# Reviewing a minibinder against ribosomal protein uL24

The starting design is a 92-residue helical minibinder that lays its third helix across large ribosomal subunit protein uL24 from Xylella fastidiosa.

Target sequence: MASRIKKGDQVIVIAGKDKGKQGEIIRIDGHRVVVSNVNFVKRHTKPNPQRGISGGLIDREAPIHVSNIKILNPMTGKGDRVGFKILGDGCKLRIFRSTGEVIGA

Starting binder sequence: GSSEEEEALVEYYASYSYEEAAYAMEQGRDPAFTNPKAMKALLERMEEIVEILEEMIEDEPENYSEEEREEYRAFKALYERQKAEFEARQAQ

Predicted starting complex, target first:
């Protein structure tokens, strides 16, 4: 079953206050994604001495809508759309639509 | 307006987030409503959003709750209504 986007994908923010930032997808939750270094918000974080967390207001990445990002094409340095290439055995590979190259190759 | 000012305005609305586009179209008060080039750019951005969500839902229907599907349908309906109203104004 093919997924258009995956945890670990390199993406660029194309819209909103963080436009232009690049990062890695940390988590996907429906139509929302958490991207490293994107959309920081302050959160009250409980102290956790075992993990060395003192608590208080701590910046954390919050979800953004998936339409605010595009996959980063390393060949062009630009955001791109995901397409699929169907192999002879019926398997789908994700490709960059602009260049046709396999994502993750 | 100069062509540089118009290009900047188009890029500004082409860069609207999902949240900004939904809010602007639901409220009906964004400056884009008085500027046809800005409204066209905003509608094109909304069309892109609709296409992205439609593809994701079609590709992976089991990954989306009914609430998320309703969110998509509401956004698409908002887009279609605003597009039709804009086109009607431009035809007069």
């Amino acid at each position: 079953m093919a997924s258009r986007i995956k945890k670990g994908d390199q993406v660029i923010v194309i819209a909103g206050k963080d436009k232009g930032k690049q990062g890695e997808i940390i988590r996907i939750d429906g139509h929302r994604v958490v991207v490293s270094n994107v959309n920081f918000v302050k959160r009250h974080t409980k102290p956790n001495p075992q993990r060395g967390i003192s608590g208080g207001l701590i910046d954390r990445e919050a979800p953004i809508h998936v339409s605010n990002i595009k996959i980063l094409n390393p060949m062009t340095g630009k955001g791109d759309r995901v397409g699929f290439k169907i192999l002879g055995d019926g398997c789908k590979l994700r490709i960059f639509r602009s260049t046709g190259e396999v994502i993750g190759a | 307006g100069s062509s540089e000012e118009e290009e900047a305005l188009v890029e500004y609305y082409a860069s609207y987030s999902y949240e900004e586009a939904a809010y602007a179209m639901e409220q009906g008060r964004d400056p884009a409503f008085t500027n046809p080039k800005a409204m066209k750019a905003l509608l094109e951005r909304m069309e892109e959003i609709v296409e992205i969500l439609e593809e994701m839902i079609e590709d992976e229907p089991e990954n989306y709750s009914e609430e998320e599907r309703e969110e998509y349908r509401a956004f698409k309906a908002l887009y279609e209504r605003q597009k039709a109203e804009f086109e009607a104004r431009q035809a007069q």

Acidic side chains on helix 3 meet the target's Arg4, Lys70, Arg81 and Arg97, while nonpolar ones rest against its His31, His65, Val66 and Ser67. Helix 1 reaches target Gly16 and Lys19, helix 2 reaches His65 and Asn68, and helix 4 reaches Arg32. All structures and outcomes here come from comparing computer predictions, and none is measured.

## E51I

The binder's Glu51, on helix 3, only grazes target Arg81. With isoleucine there, the mutant scores level with the starting design, which remains the running best. Ile51 is just as peripheral, suggesting that this charge contributes little.

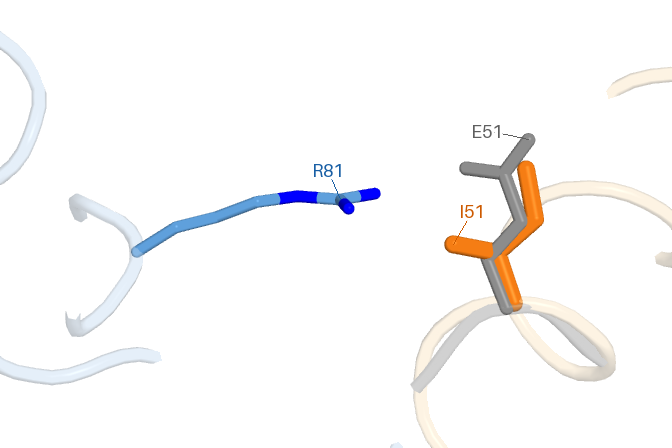
E51I beside target Arg81, with the old side chain gray, the new one orange and target residues blue. In every panel, a dashed line is a polar contact in that particular model; a bond that most other predictions lack is treated as absent in the text.

## R45F

The binder's Arg45, on helix 3, hydrogen-bonds to target Asn68 and the backbone of Ser67. Phenylalanine brings a large predicted loss. The mutant cannot be placed reliably, so its contacts are unknown, but a rigid ring with no hydrogen-bond donor is plausibly a poor fit for this polar patch.

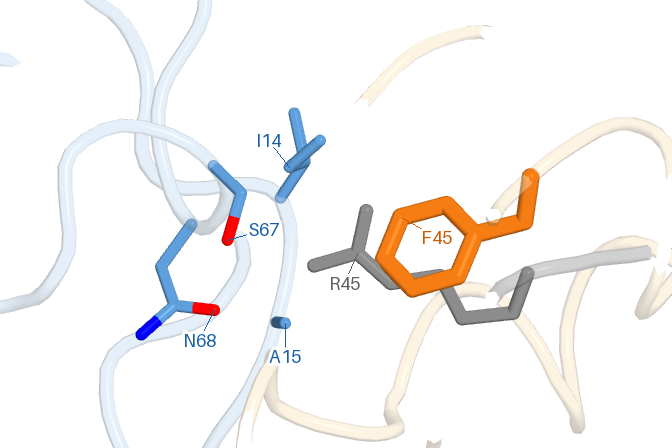
R45F with target Ile14, Ala15, Ser67 and Asn68.

## Y18S

On helix 2, the binder's Tyr18 lies against target His65 and makes a backbone hydrogen bond with Asn68. Predicted affinity decreases with serine. Ser18 hardly reaches His65, Ser67 or Asn68, and other contacts lapse, including binder Arg45's bond to Asn68. Serine is probably too short to support this part of the interface.

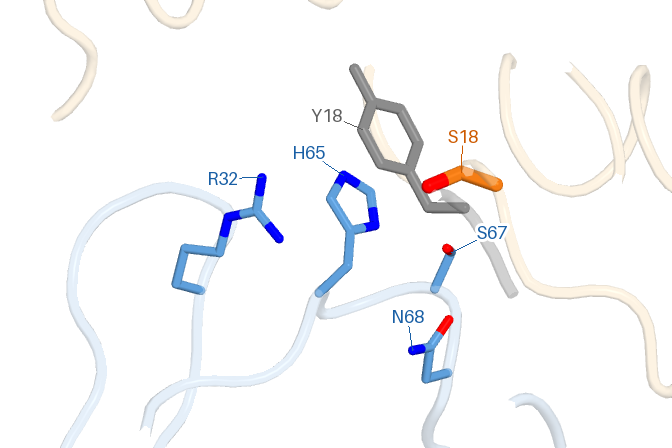
Y18S with target Arg32, His65, Ser67 and Asn68.

## I52T/E60D/E68D

The binder's Ile52 rests on target Ser67. Its loop residue Glu60 contacts Ala2 and hydrogen-bonds to Ser3, while Glu68, on helix 4, sits near the like charge of target Asp29. The triple mutant gives a predicted gain and becomes the running best.

Thr52 has no lasting contact, Asp60 keeps a hydrogen bond to Ser3, and Asp68 brushes Gly30 and His31. Binder Arg45 lets go of Asn68. Less repulsion from Asp29 could explain the gain, but no mutation can be credited individually.

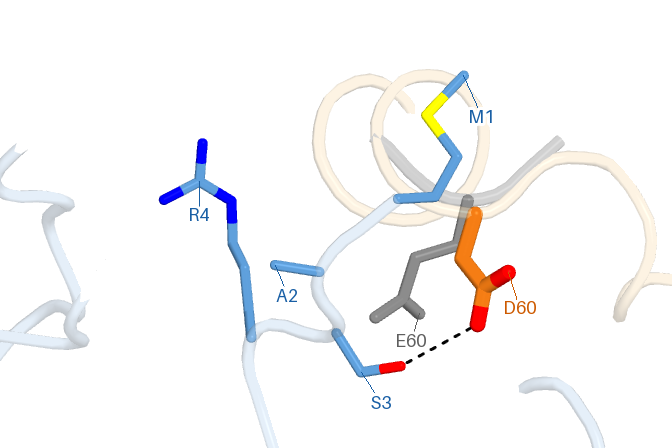
E60D with target Met1, Ala2, Ser3 and Arg4.

## L42I

The binder's Leu42, on helix 3, makes no persistent contact with the target. Isoleucine leaves predicted affinity essentially unchanged and is not kept. It too stays off the target, and although binder Arg45 regains its bond to Asn68, no benefit shows.

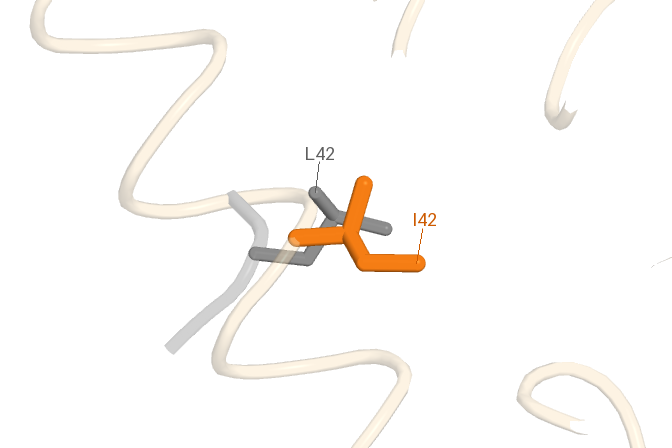
L42I, with no target residue close enough to draw.

## P61F

In the loop after helix 3, the binder's Pro61 leans on target Met1. The phenylalanine mutant scores on a par with the running best and is set aside. Phe61 finds no stable partner, so the contact with Met1 appears dispensable.

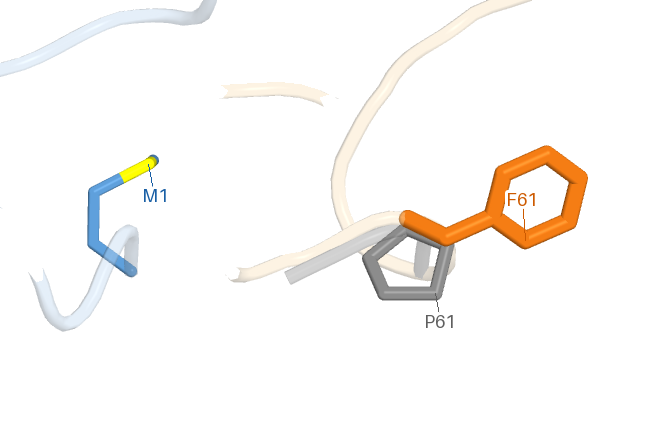
P61F beside target Met1.

## E55Y

The binder's Glu55, on helix 3, lies against target Arg4 and forms salt bridges with Arg4, Arg81 and Arg97. Tyrosine scores below the running best. It still contacts Arg4, but the salt bridges are gone, and binder Pro61 leaves Met1. A neutral ring likely cannot replace a carboxylate among these arginines.

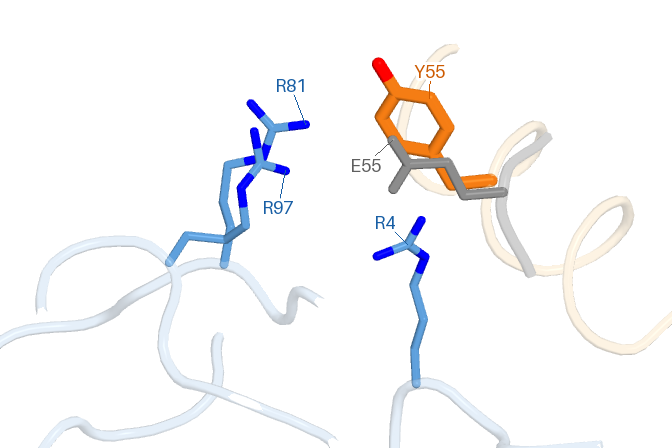
E55Y with target Arg4, Arg81 and Arg97.

## Y16F/E19V/E58I

The binder's Tyr16 and Glu58 lightly touch target Ala15 and Met1, respectively, and its Glu19 hydrogen-bonds to Asn68. Together, the mutations produce a predicted loss.

Val19 has no steady contact, while Phe16 skims Ser67 and Ile58 skims Met1. Binder Glu48 gains a salt bridge to Arg81, but helix 1 loses contacts with Gly16 and Lys19. The missing Asn68 bond may matter, though the mutations' effects cannot be separated.

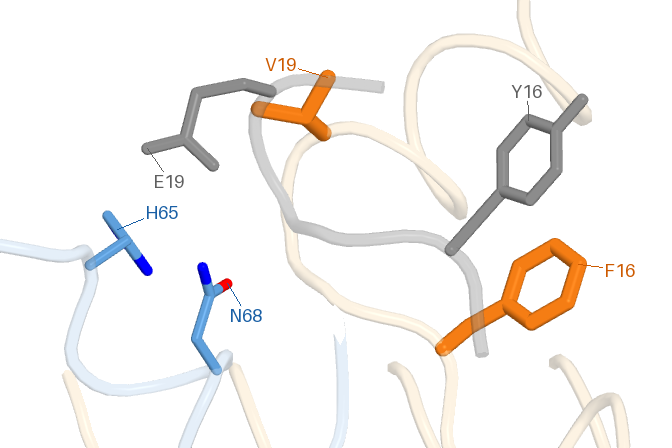
E19V and Y16F with target His65 and Asn68.

## S15F

The binder's Ser15, on helix 1, makes a backbone-to-backbone hydrogen bond with target Gly16, and both touches and hydrogen-bonds to Lys19. Phenylalanine lowers predicted affinity. Only the packing on Lys19 survives, and binder Glu11 loses its salt bridge to that lysine. The ring may be too bulky to sit so close to the target's loop.

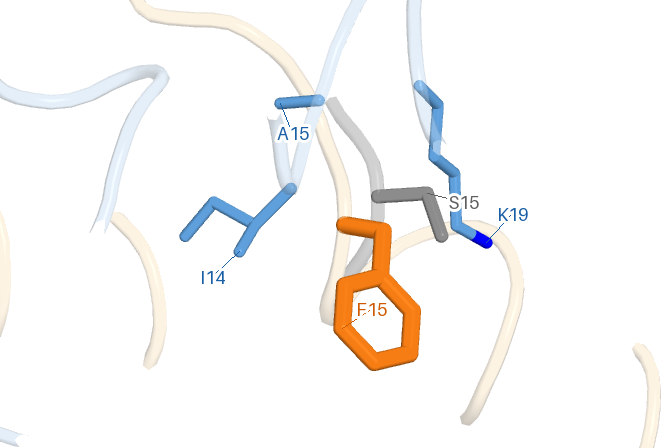
S15F with target Ile14, Ala15 and Lys19.

## Y18M

Methionine now replaces the binder's Tyr18, the partner of target His65 and Asn68. The mutant scores about the same as the running best and is not adopted.

Met18 still covers His65, and its backbone bond moves to Ser67. Helix 1 loses contacts with Gly16 and Lys19, while binder Glu48 gains a salt bridge to Arg81. Set beside Y18S, this suggests that position 18 needs enough bulk to reach His65, but not necessarily a ring.

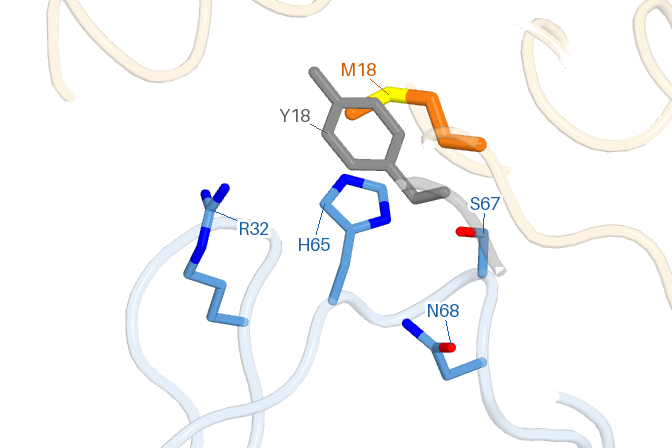
Y18M with target Arg32, His65, Ser67 and Asn68.

## S15A

Alanine removes the hydroxyl from the binder's Ser15, which sits against target Gly16 and Lys19. Predicted affinity holds steady, and serine stays. Ala15 keeps the Gly16 backbone bond and packs against Lys19, although the hydrogen bond to Lys19 and binder Glu11's salt bridge disappear. Small size seems to matter more here than polarity.

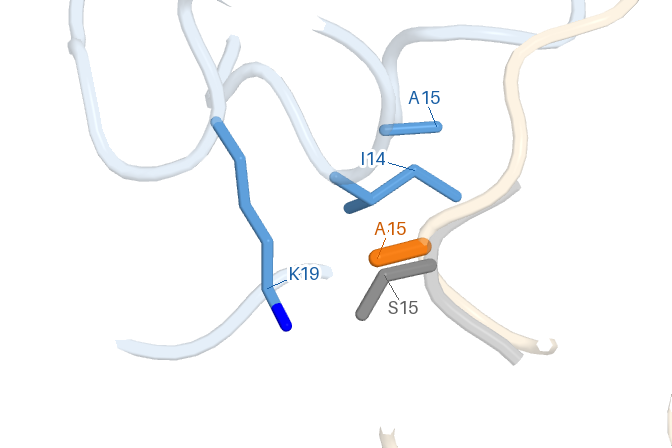
S15A with target Ile14, Ala15 and Lys19.

## M56E/D59E/D60E

The binder's Met56 nestles against target Ile5 and Val66. Its Asp59 touches Arg4 and Phe84 and salt-bridges to Arg4, and its Asp60 hydrogen-bonds to Ser3. With glutamate at each position, the mutant scores below the running best.

Glu56 retains only Val66, Glu59 keeps the salt bridge without the packing, and Glu60 bonds to the backbone of Ser3 and Arg4. Binder Glu55 loses Arg97. A charge beside nonpolar Val66, or crowding among long acidic side chains, could be responsible.

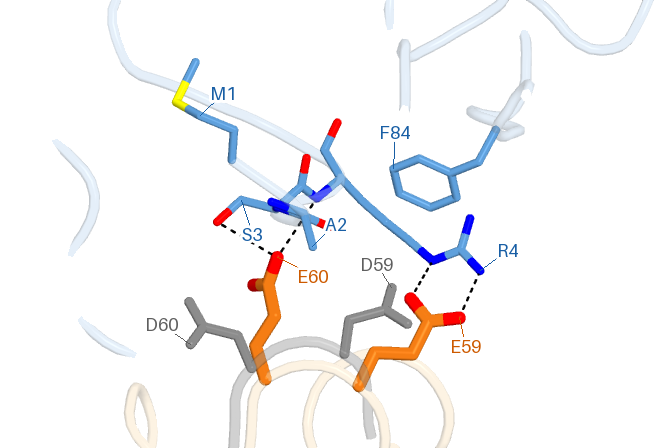
D60E and D59E with target Met1, Ala2, Ser3, Arg4 and Phe84.

## D59S

The binder's Asp59, with its Arg4 salt bridge and Phe84 contact, becomes serine. Predicted affinity increases, making this mutant the running best.

Ser59 hydrogen-bonds to Arg4 and still touches Phe84. Binder Glu55 trades its Arg4 salt bridge for a backbone hydrogen bond, and Asp60 settles against Ala2. A small neutral side chain may let the target's N-terminal segment fit more snugly.

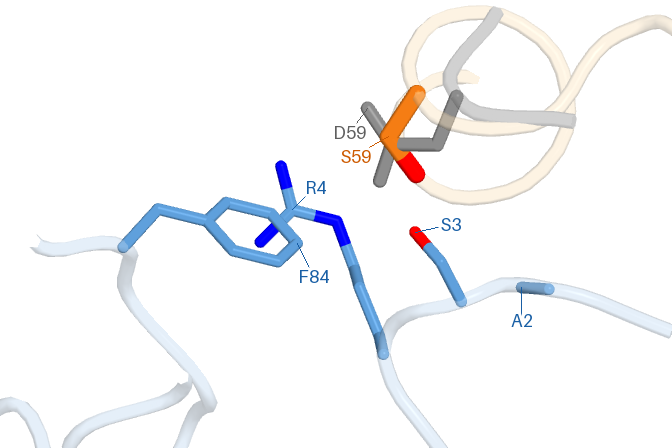
D59S with target Ala2, Ser3, Arg4 and Phe84.

## M56N

The binder's Met56, lying on target Ile5 and Val66, becomes asparagine. This yields a predicted gain, and the mutant takes over as the running best.

Asn56 makes only glancing contact with Arg4 and Val66, so its own contacts do not explain the result. Binder Asp68, however, gains packing and a backbone hydrogen bond with His31. Perhaps the shorter side chain, uncharged unlike the earlier glutamate, lets the binder reseat.

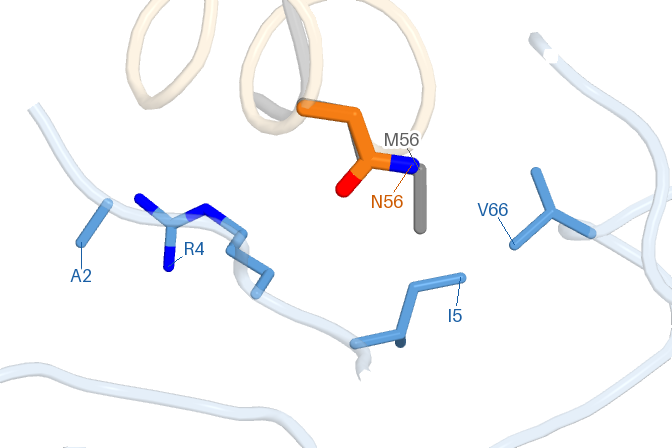
M56N with target Ala2, Arg4, Ile5 and Val66.

## S15P/E55A/D68A

The binder's Ser15 engages target Gly16 and Lys19, its Glu55 contacts Arg4 and salt-bridges to Arg81 and Arg97, and its Asp68 holds His31. Predicted affinity decreases sharply for the triple mutant.

Pro15 keeps the Gly16 bond and Lys19 packing, Ala55 merely rests on Arg4, and Ala68 retains only the backbone bond to His31. Binder Glu11 and Glu19 also lose their partners. Given E55Y, removing the charge at position 55 is a likely contributor, though proline could also strain helix 1.

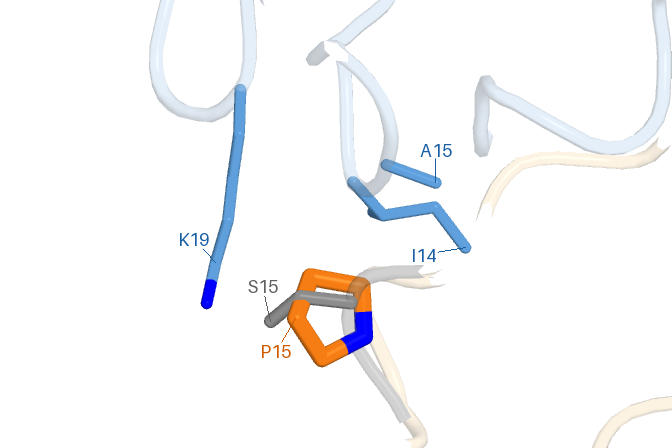
S15P with target Ile14, Ala15 and Lys19.

## E71D

On helix 4, the binder's Glu71 touches target His31 and salt-bridges to Arg32. Aspartate makes no clear difference to predicted affinity and is not carried forward. It loses the salt bridge and scarcely reaches His31, so these contacts appear optional.

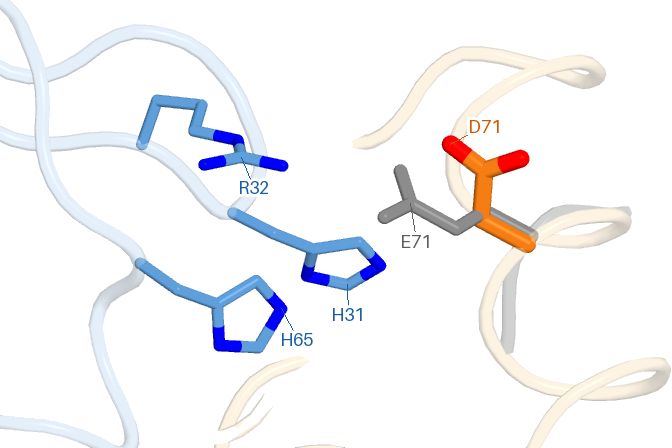
E71D with target His31, Arg32 and His65.

## The final design

The best design overall carries I52T/M56N/D59S/E60D/E68D, a large predicted gain over the start, and its interface is modelled with confidence.

Final binder sequence: GSSEEEEALVEYYASYSYEEAAYAMEQGRDPAFTNPKAMKALLERMEEIVETLEENIESDPENYSEEDREEYRAFKALYERQKAEFEARQAQ

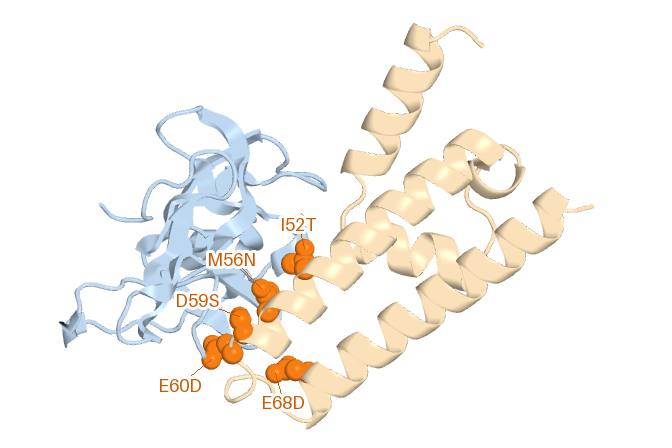
The final complex, with the target pale blue, the binder pale orange and side chains that differ from the start as orange spheres.

## What this target wants

The predictions favor a binder with glutamate at position 55, facing target Arg81 and Arg97, and arginine at 45, bonding to the Ser67 backbone. Position 18 suits a large side chain, tyrosine or methionine, over His65, while position 15 suits serine or alanine beside Gly16 and Lys19. Binder Ile49, Leu53, Ile57 and Tyr64 supply packing around Ser67, His65 and His31, but were never varied.

Near the target's N-terminus, compact, neutral polar residues score well: asparagine at binder position 56 and serine at 59. Thr52, Asp60 and Asp68 are supported only as a set. Positions 42, 51, 61 and 71 tolerate the substitutions tried.

The predictions argue against aromatic rings at 15, 45 and 55, a tiny side chain at 18, and glutamates together at 56, 59 and 60. Although this face of uL24 is basic, the benefit of a negative charge appears to depend on exactly where it sits.